Scientist: The target is GntR C-terminal domain-containing protein, from Pseudomonadota.
Target sequence: MTLLEQEGFLRAVPRRGVFIRRKTRREIVEMIQMWAALESMAARLATLKASDDEVADLRRLFDRFHGERQAPARHIDEYSEANITFHEALVKLSKSQAIAHTIRNVFAHVRAIRKLTISQSDRASRSITDHMQIIEALEARDTEGAERLAREHSLELATYVNTHCDFLE
Starting binder, our first baseline: ESALKKEVRDLASEGFSPEEIIEVIASLILFAGGDSDEDEIYVEFDEDMSLDEMEDILEDLAREFAPNFERLLKSV

This is the structural model for those sequences.
Amino acid sequence: MTLLEQEGFLRAVPRRGVFIRRKTRREIVEMIQMWAALESMAARLATLKASDDEVADLRRLFDRFHGERQAPARHIDEYSEANITFHEALVKLSKSQAIAHTIRNVFAHVRAIRKLTISQSDRASRSITDHMQIIEALEARDTEGAERLAREHSLELATYVNTHCDFLE
Amino acid sequence: ESALKKEVRDLASEGFSPEEIIEVIASLILFAGGDSDEDEIYVEFDEDMSLDEMEDILEDLAREFAPNFERLLKSV
Repeated sequence: MTLLEQEGFLRAVPRRGVFIRRKTRREIVEMIQMWAALESMAARLATLKASDDEVADLRRLFDRFHGERQAPARHIDEYSEANITFHEALVKLSKSQAIAHTIRNVFAHVRAIRKLTISQSDRASRSITDHMQIIEALEARDTEGAERLAREHSLELATYVNTHCDFLE
Repeated sequence: ESALKKEVRDLASEGFSPEEIIEVIASLILFAGGDSDEDEIYVEFDEDMSLDEMEDILEDLAREFAPNFERLLKSV
């Protein structure tokens, strides 16, 4: 879309529009904090409500990365997909439609921010470790551990945005 | 398939409306673009807009505001 189109050089059927504002670093961090709060509760609820088979399916998502922590860059595309699937599955396993509905827009933004930041191999390796710890807490039905680990994992991204995303300002 | 097109199609498959898809991806483009003369842009859309039309609009925005956006979206 160009300014020429907005200035009436093209006749268009009346349509809706949206103003898109650049988000500040603070606003991005606050979105991640909200996501961390909702996802940590989802992890807690998953320990109470997910079946053993559902938790086993989640573990299988990461089986192929277990032995490749030293070379995550070779599989970064596959890990990025598994990471997205993990976070979606965690919300689904919570069995909370309210959380699933509320988190949708924030999750879409945070997912994209994670893609922009995941290219560092050190972050991918740590993220694999964090996900395995959360899965272990789900398997053990450790509600407090799952909540804490999910919160800590999610807030690590906020810390990264605060300290490493210089292109924000 | 480009990473931007994949993201548009992923959001559509999850039931997001064209308005929601445009808001999410365009705000990400502005976020990834860093410094810019504009803090706000207006994006026109048709609520029955096709995926291809959304992709074209968003690719044009990426070219203008974050020309490395495709590379930044890719995992490798």
The structures and the shifts in binding discussed here are all a computational model's predictions; none has been seen in an experiment. Round one makes three substitutions in the binder: E7K on helix 1, and E40I and F45L on strand 1. How does it fare?

Colleague: It ranks worse than the baseline, which stays as it is. In the baseline, E7 forms salt bridges with the target's R111 and K115, E40 lies against F19, and F45 covers R16, G17 and V18 while its backbone hydrogen-bonds with R16's. With the three substitutions the model no longer settles on a reliable complex, so there are no new contacts to read. One likely contributor is E7K, which puts a positive charge where the target is already positive, but the three can't be separated.

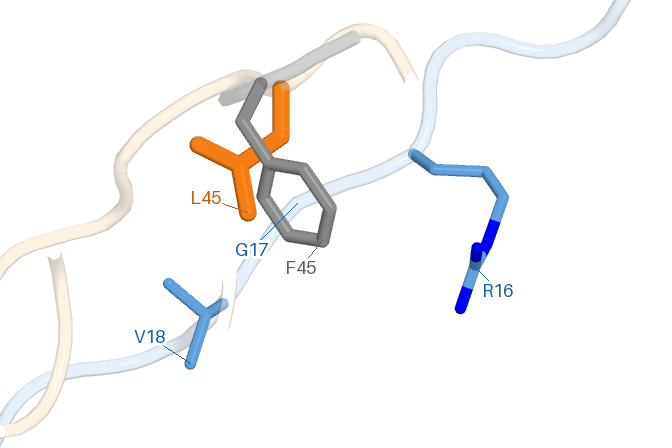
Close-up of F45L, with the old side chain in gray, the new one in orange and the target's R16, G17 and V18 in blue. Dashes in these pictures mark polar contacts in a single prediction; the text follows the consensus of the predictions, so the two can differ.

Scientist: Next, two substitutions on helix 2: L30D and A32T.

Colleague: This pair is expected to hurt, so the baseline is kept. L30 rests on the target's I20 and R22, and its backbone also hydrogen-bonds to R22. A32 sits near F167 with little contact. Again the modelled complex is too uncertain to show what replaces them. My inference is that L30D matters here: aspartate could suit R22's charge, but it gives up the greasy surface that I20 favors. A32T may add to the harm; this round can't say.

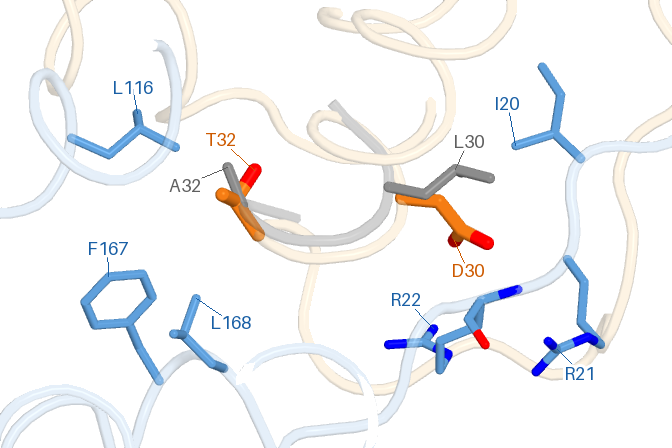
Close-up of L30D and A32T near the target's I20, R21, R22, L116, F167 and L168.

Scientist: Now E14D, at the end of helix 1, with S75E in the loop near the binder's C-terminus.

Colleague: The two designs rank about level, and the substitutions are not carried forward. D14 does what E14 did: it keeps the salt bridge with the target's R111 and remains close to E88, a like charge. S75 had touched I76 and hydrogen-bonded to D77, whereas E75 holds no lasting contact. Glutamate would probably be repelled by D77. Losing that contact costs little in the prediction, so this end of the binder seems to matter less.

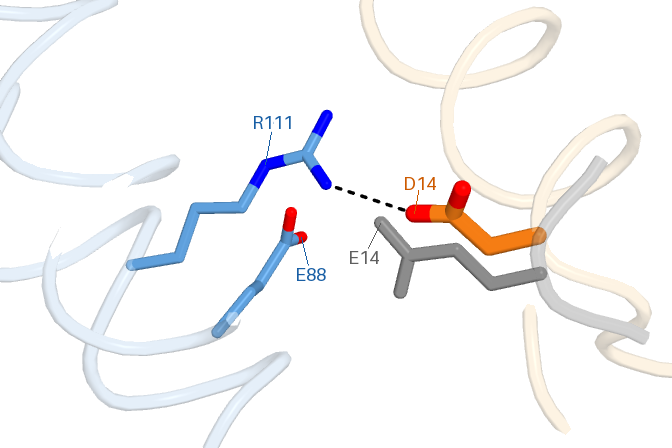
Close-up of E14D beside the target's E88 and R111.

Scientist: What about K6N on helix 1 together with F45Y on strand 1?

Colleague: No real change in the predicted ranking, so the baseline stands. N6 loses K6's salt bridge with the target's E81, as expected for a side chain without a charge. Y45 keeps everything F45 had: the backbone pairing with R16 and the cover over R16, G17 and V18. Elsewhere, D10 picks up a salt bridge with R111, while S27 loses its hydrogen bond to H109. Tyrosine is still a large aromatic, which probably explains why it fits here.

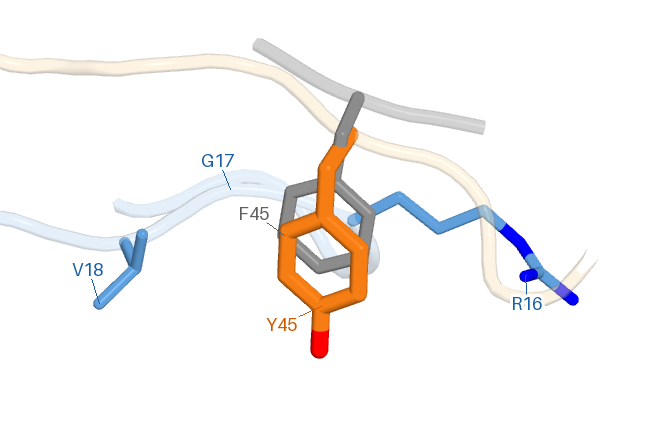
Close-up of F45Y over the target's R16, G17 and V18.

Scientist: Then K6R on helix 1, A32M on helix 2 and I41V on strand 1.

Colleague: In silico it neither outperforms nor underperforms the baseline, and nothing is adopted. R6 gives up the salt bridge with E81 and only grazes D77. M32 reaches the target's L116 and F167, a gain in greasy contact. V41 keeps the backbone pairing with I20 but loses the side-chain contact with it, probably because valine is smaller. Gains and losses may simply offset each other.

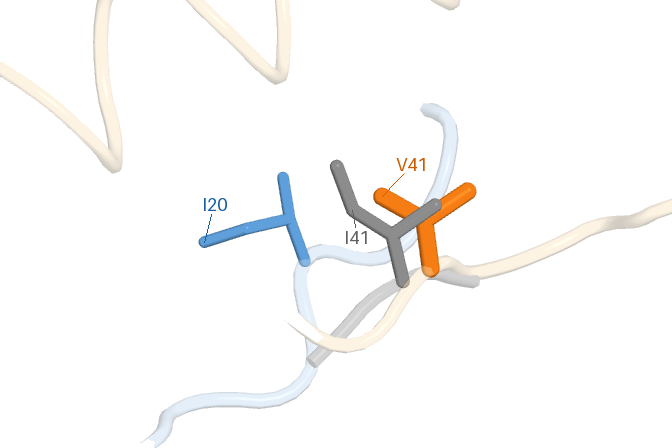
Close-up of I41V beside the target's I20.

Scientist: Next comes D10Y, in the middle of helix 1, with E47D in the loop after strand 1.

Colleague: This pair ranks better, and both substitutions enter the baseline. D10 had only a slight contact with the target's R111. Y10 lies against R111 and E88 and hydrogen-bonds to E88. D47 keeps E47's salt bridge with R16. There are costs: K6 loses its salt bridge with E81, and E14 loses the one with R111. The likely reason for the gain is that tyrosine offers both a broad aromatic face and a polar group, though E47D came along and can't be ruled out.

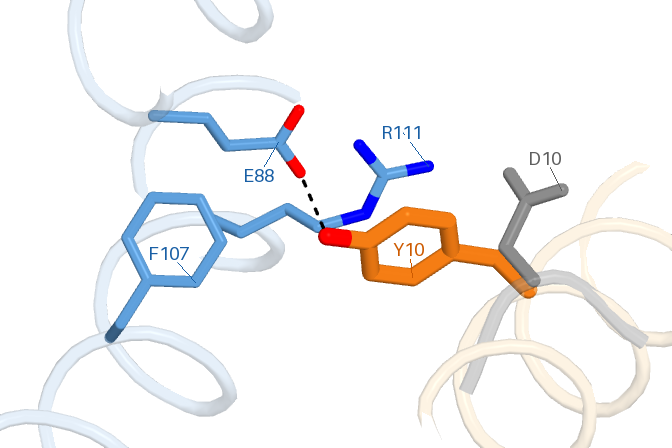
Close-up of D10Y near the target's E88, F107 and R111.

Scientist: On that new baseline, F16E in the loop between the helices, and E44Y on strand 1.

Colleague: The modelled interaction gets weaker, and the baseline holds. F16 covers the target's R104 and A108. E16 gains a salt bridge with R104 but no longer covers A108, and neighboring G15 loses its backbone hydrogen bond to R104. Meanwhile E44 gives up a salt bridge with R15, and Y44 makes only light contact with R15, R16 and G17. The plain inference is that an acid is lost beside a positive strand, and a greasy side chain is lost beside an alanine.

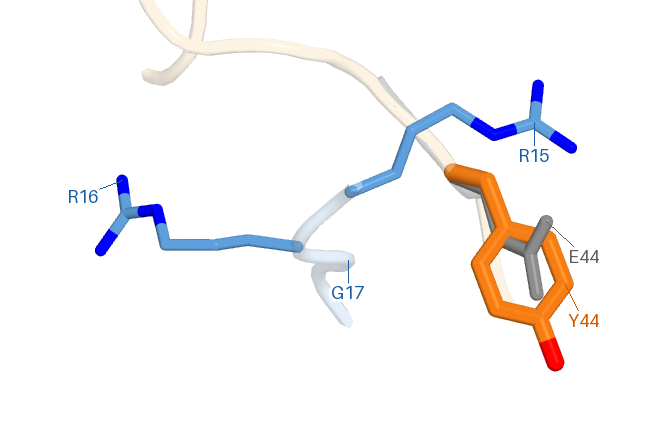
Close-up of E44Y near the target's R15, R16 and G17.

Scientist: Y10F tests the new tyrosine, alongside N68R in a loop.

Colleague: It is predicted to bind about as well as the baseline, so Y10 and N68 stay. F10 still lies on the target's R111 but loses the hydrogen bond to E88, since phenylalanine has no hydroxyl. R68 merely brushes L168. The aromatic ring may therefore matter more at position 10 than the hydrogen bond, unless N68R is hiding a small loss.

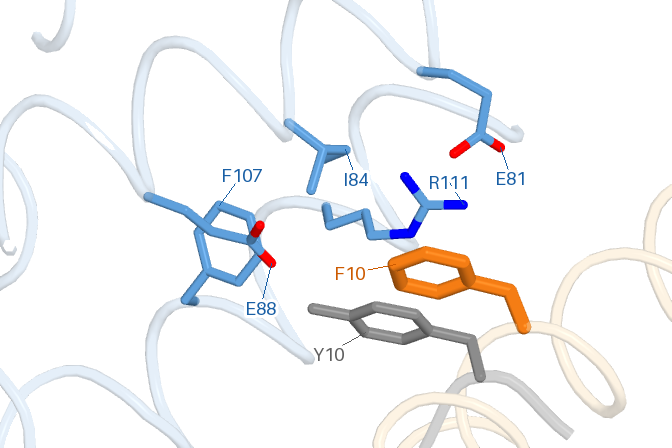
Close-up of Y10F near the target's E81, I84, E88, F107 and R111.

Scientist: A32M returns, this time with V43S in the middle of strand 1.

Colleague: It underperforms the baseline in silico and is dropped. M32 again reaches the target's L116 as well as F167. S43 keeps the backbone pairing with V18, so that contact doesn't account for the drop. E7 loses its salt bridge with K115, and E19 loses its own with R16. Serine is smaller and more polar than valine, which may suit this greasy stretch of strand poorly, but the blame can't be assigned for certain.

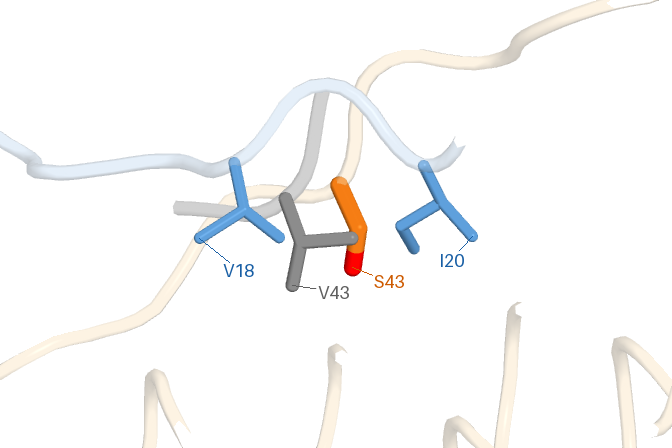
Close-up of V43S near the target's V18 and I20.

Scientist: E14Q on helix 1, and E38P in the loop leading into strand 1?

Colleague: Together they are expected to help, and both are carried forward. The contacts don't explain why. E14 had only a faint touch on the target's R104; Q14 has equally faint ones on R104 and E88. P38 brushes R22 just as E38 did, and I41 even loses its contact with I20. Removing a negative charge near E88 could ease some repulsion, but that is a tentative reading.

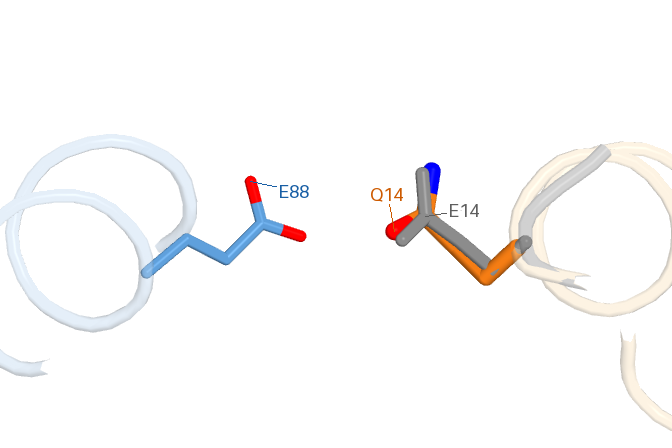
Close-up of E14Q near the target's E88.

Scientist: Three substitutions now: Y10D on helix 1, V24F on helix 2 and L72I in the C-terminal loop.

Colleague: It ranks far worse, and the baseline is unchanged. D10 forms a salt bridge with the target's K115 but loses Y10's hydrogen bond to E88 and its contact with R111. F24 touches A108 and H109, as V24 did, and I72 moves onto F167. E23 also loses its salt bridge with K23. An acid near E88 is a plausible culprit, though the large drop belongs to all three together.

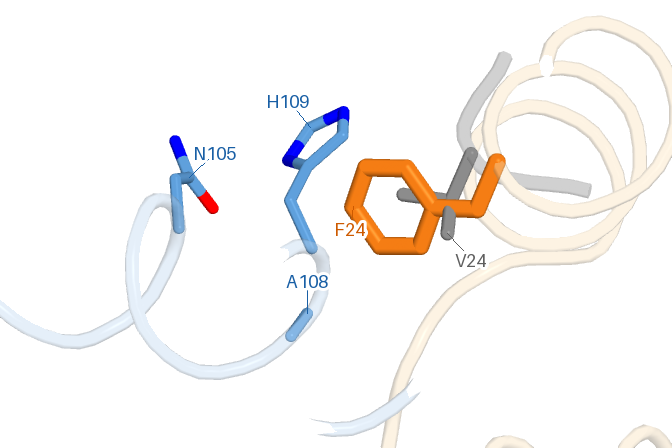
Close-up of V24F near the target's N105, A108 and H109.

Scientist: V24I on helix 2, with F45Y tried once more?

Colleague: The predicted ranking barely moves, and neither is adopted. I24 still sits on the target's H109 but loses A108. Y45 again reproduces all of F45's contacts. E40 gains contact with F19, while E19 loses its salt bridge with R16. Both swaps keep the character of the side chain, greasy for greasy and aromatic for aromatic, which probably explains the small effect.

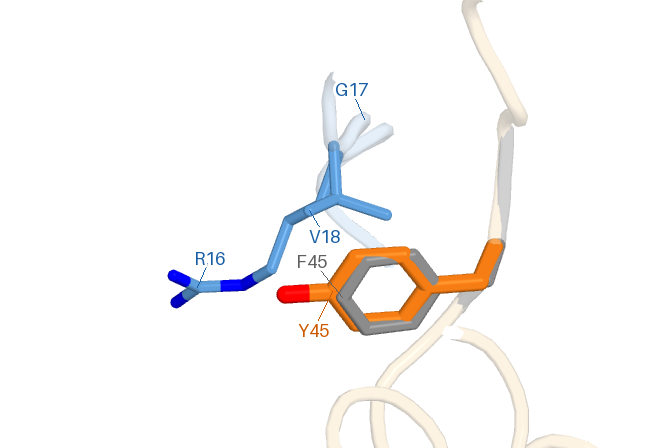
Close-up of F45Y over the target's R16, G17 and V18.

Scientist: Two larger side chains at the end of helix 2: A32L and G33W.

Colleague: They are predicted to bind worse, so A32 and G33 remain. L32 does gain contact with the target's L116 and F167, where A32 only grazed F167 and L168. W33 finds nothing better than a light touch on R22, and L73 is displaced from L116. Perhaps there is too little room for this much added bulk, but the two can't be told apart.

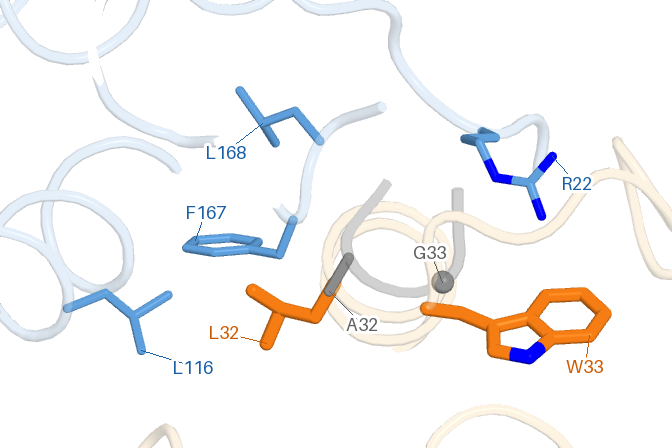
Close-up of A32L and G33W near the target's R22, L116, F167 and L168.

Scientist: V24I again, now with L28A on helix 2 and D46R in the loop after strand 1.

Colleague: The modelled interaction gets stronger, and all three join the baseline. I24 keeps V24's contacts with the target's A108 and H109, and A28 still reaches A112 and I113 despite its smaller size. R46 lies along R15, a like charge, where D46 hardly touched P14. E20 also loses a salt bridge with R104. These contacts don't explain the gain, and no single substitution can claim it.

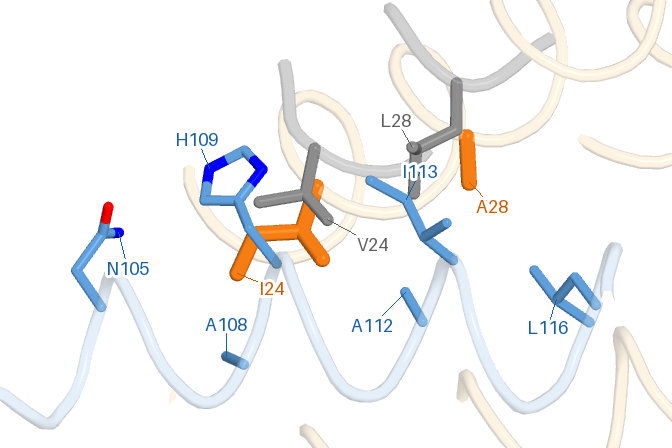
Close-up of L28A and V24I near the target's N105, A108, H109, A112, I113 and L116.

Scientist: And E23D with F31H, both on helix 2?

Colleague: This ranks worse, so the baseline survives. E23 pairs with the target's K23 and hydrogen-bonds to H109; the shorter D23 loses both and rests on I20 instead. F31 fills a greasy pocket of I28, I113 and F167. H31 keeps I113 and gains L168 but loses the other two. Histidine is more polar than phenylalanine, so a poorer fit there is a fair inference, with E23D possibly sharing the blame.

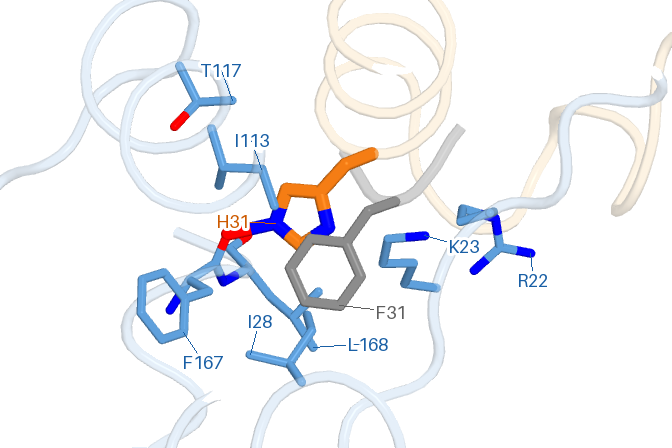
Close-up of F31H near the target's R22, K23, I28, I113, T117, F167 and L168.

Scientist: So which design comes out on top overall?

Colleague: The current baseline, carrying D10Y, E14Q, V24I, L28A, E38P, D46R and E47D. It ranks far better than the starting design, and its modelled interface is confident.
Final design: ESALKKEVRYLASQGFSPEEIIEIIASAILFAGGDSDPDEIYVEFRDDMSLDEMEDILEDLAREFAPNFERLLKSV

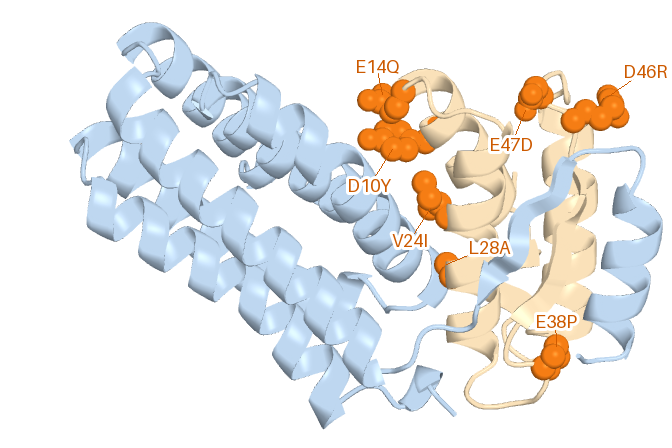
The whole final complex, with the target in pale blue, the binder in pale orange and the side chains that differ from the start as orange spheres.

Scientist: What does this target want from a binder?

Colleague: The predictions favor three things. First, a strand that pairs backbone to backbone with the target's R16, V18 and I20. Position 45 wants a large aromatic: F and Y rank alike, while L appears only in a losing trio. Valine is the safer choice at 43, and I or V at 41.

Second, a greasy face on helix 2. L30 and F31 cover I20, I28, I113 and F167, and polar replacements there appear only in losing rounds. Position 24 accepts V or I, and A is enough at 28. A32 is best left small: M ties once and loses once, while T and L lose, always in company.

Third, acids facing the target's many positive residues: E7 for R111, E19 and D47 for R16, and E23 for K23. On helix 1, position 10 favors an aromatic, Y or F, over D, and F16 suits R104 and A108. Position 14 tolerates E, D or Q, and position 6 is forgiving.

What to avoid, then, is a positive charge at 7, an acid at 10, 16 or 30, and extra bulk at 32 and 33. Most of these come from combined substitutions, so they are leanings, not rules.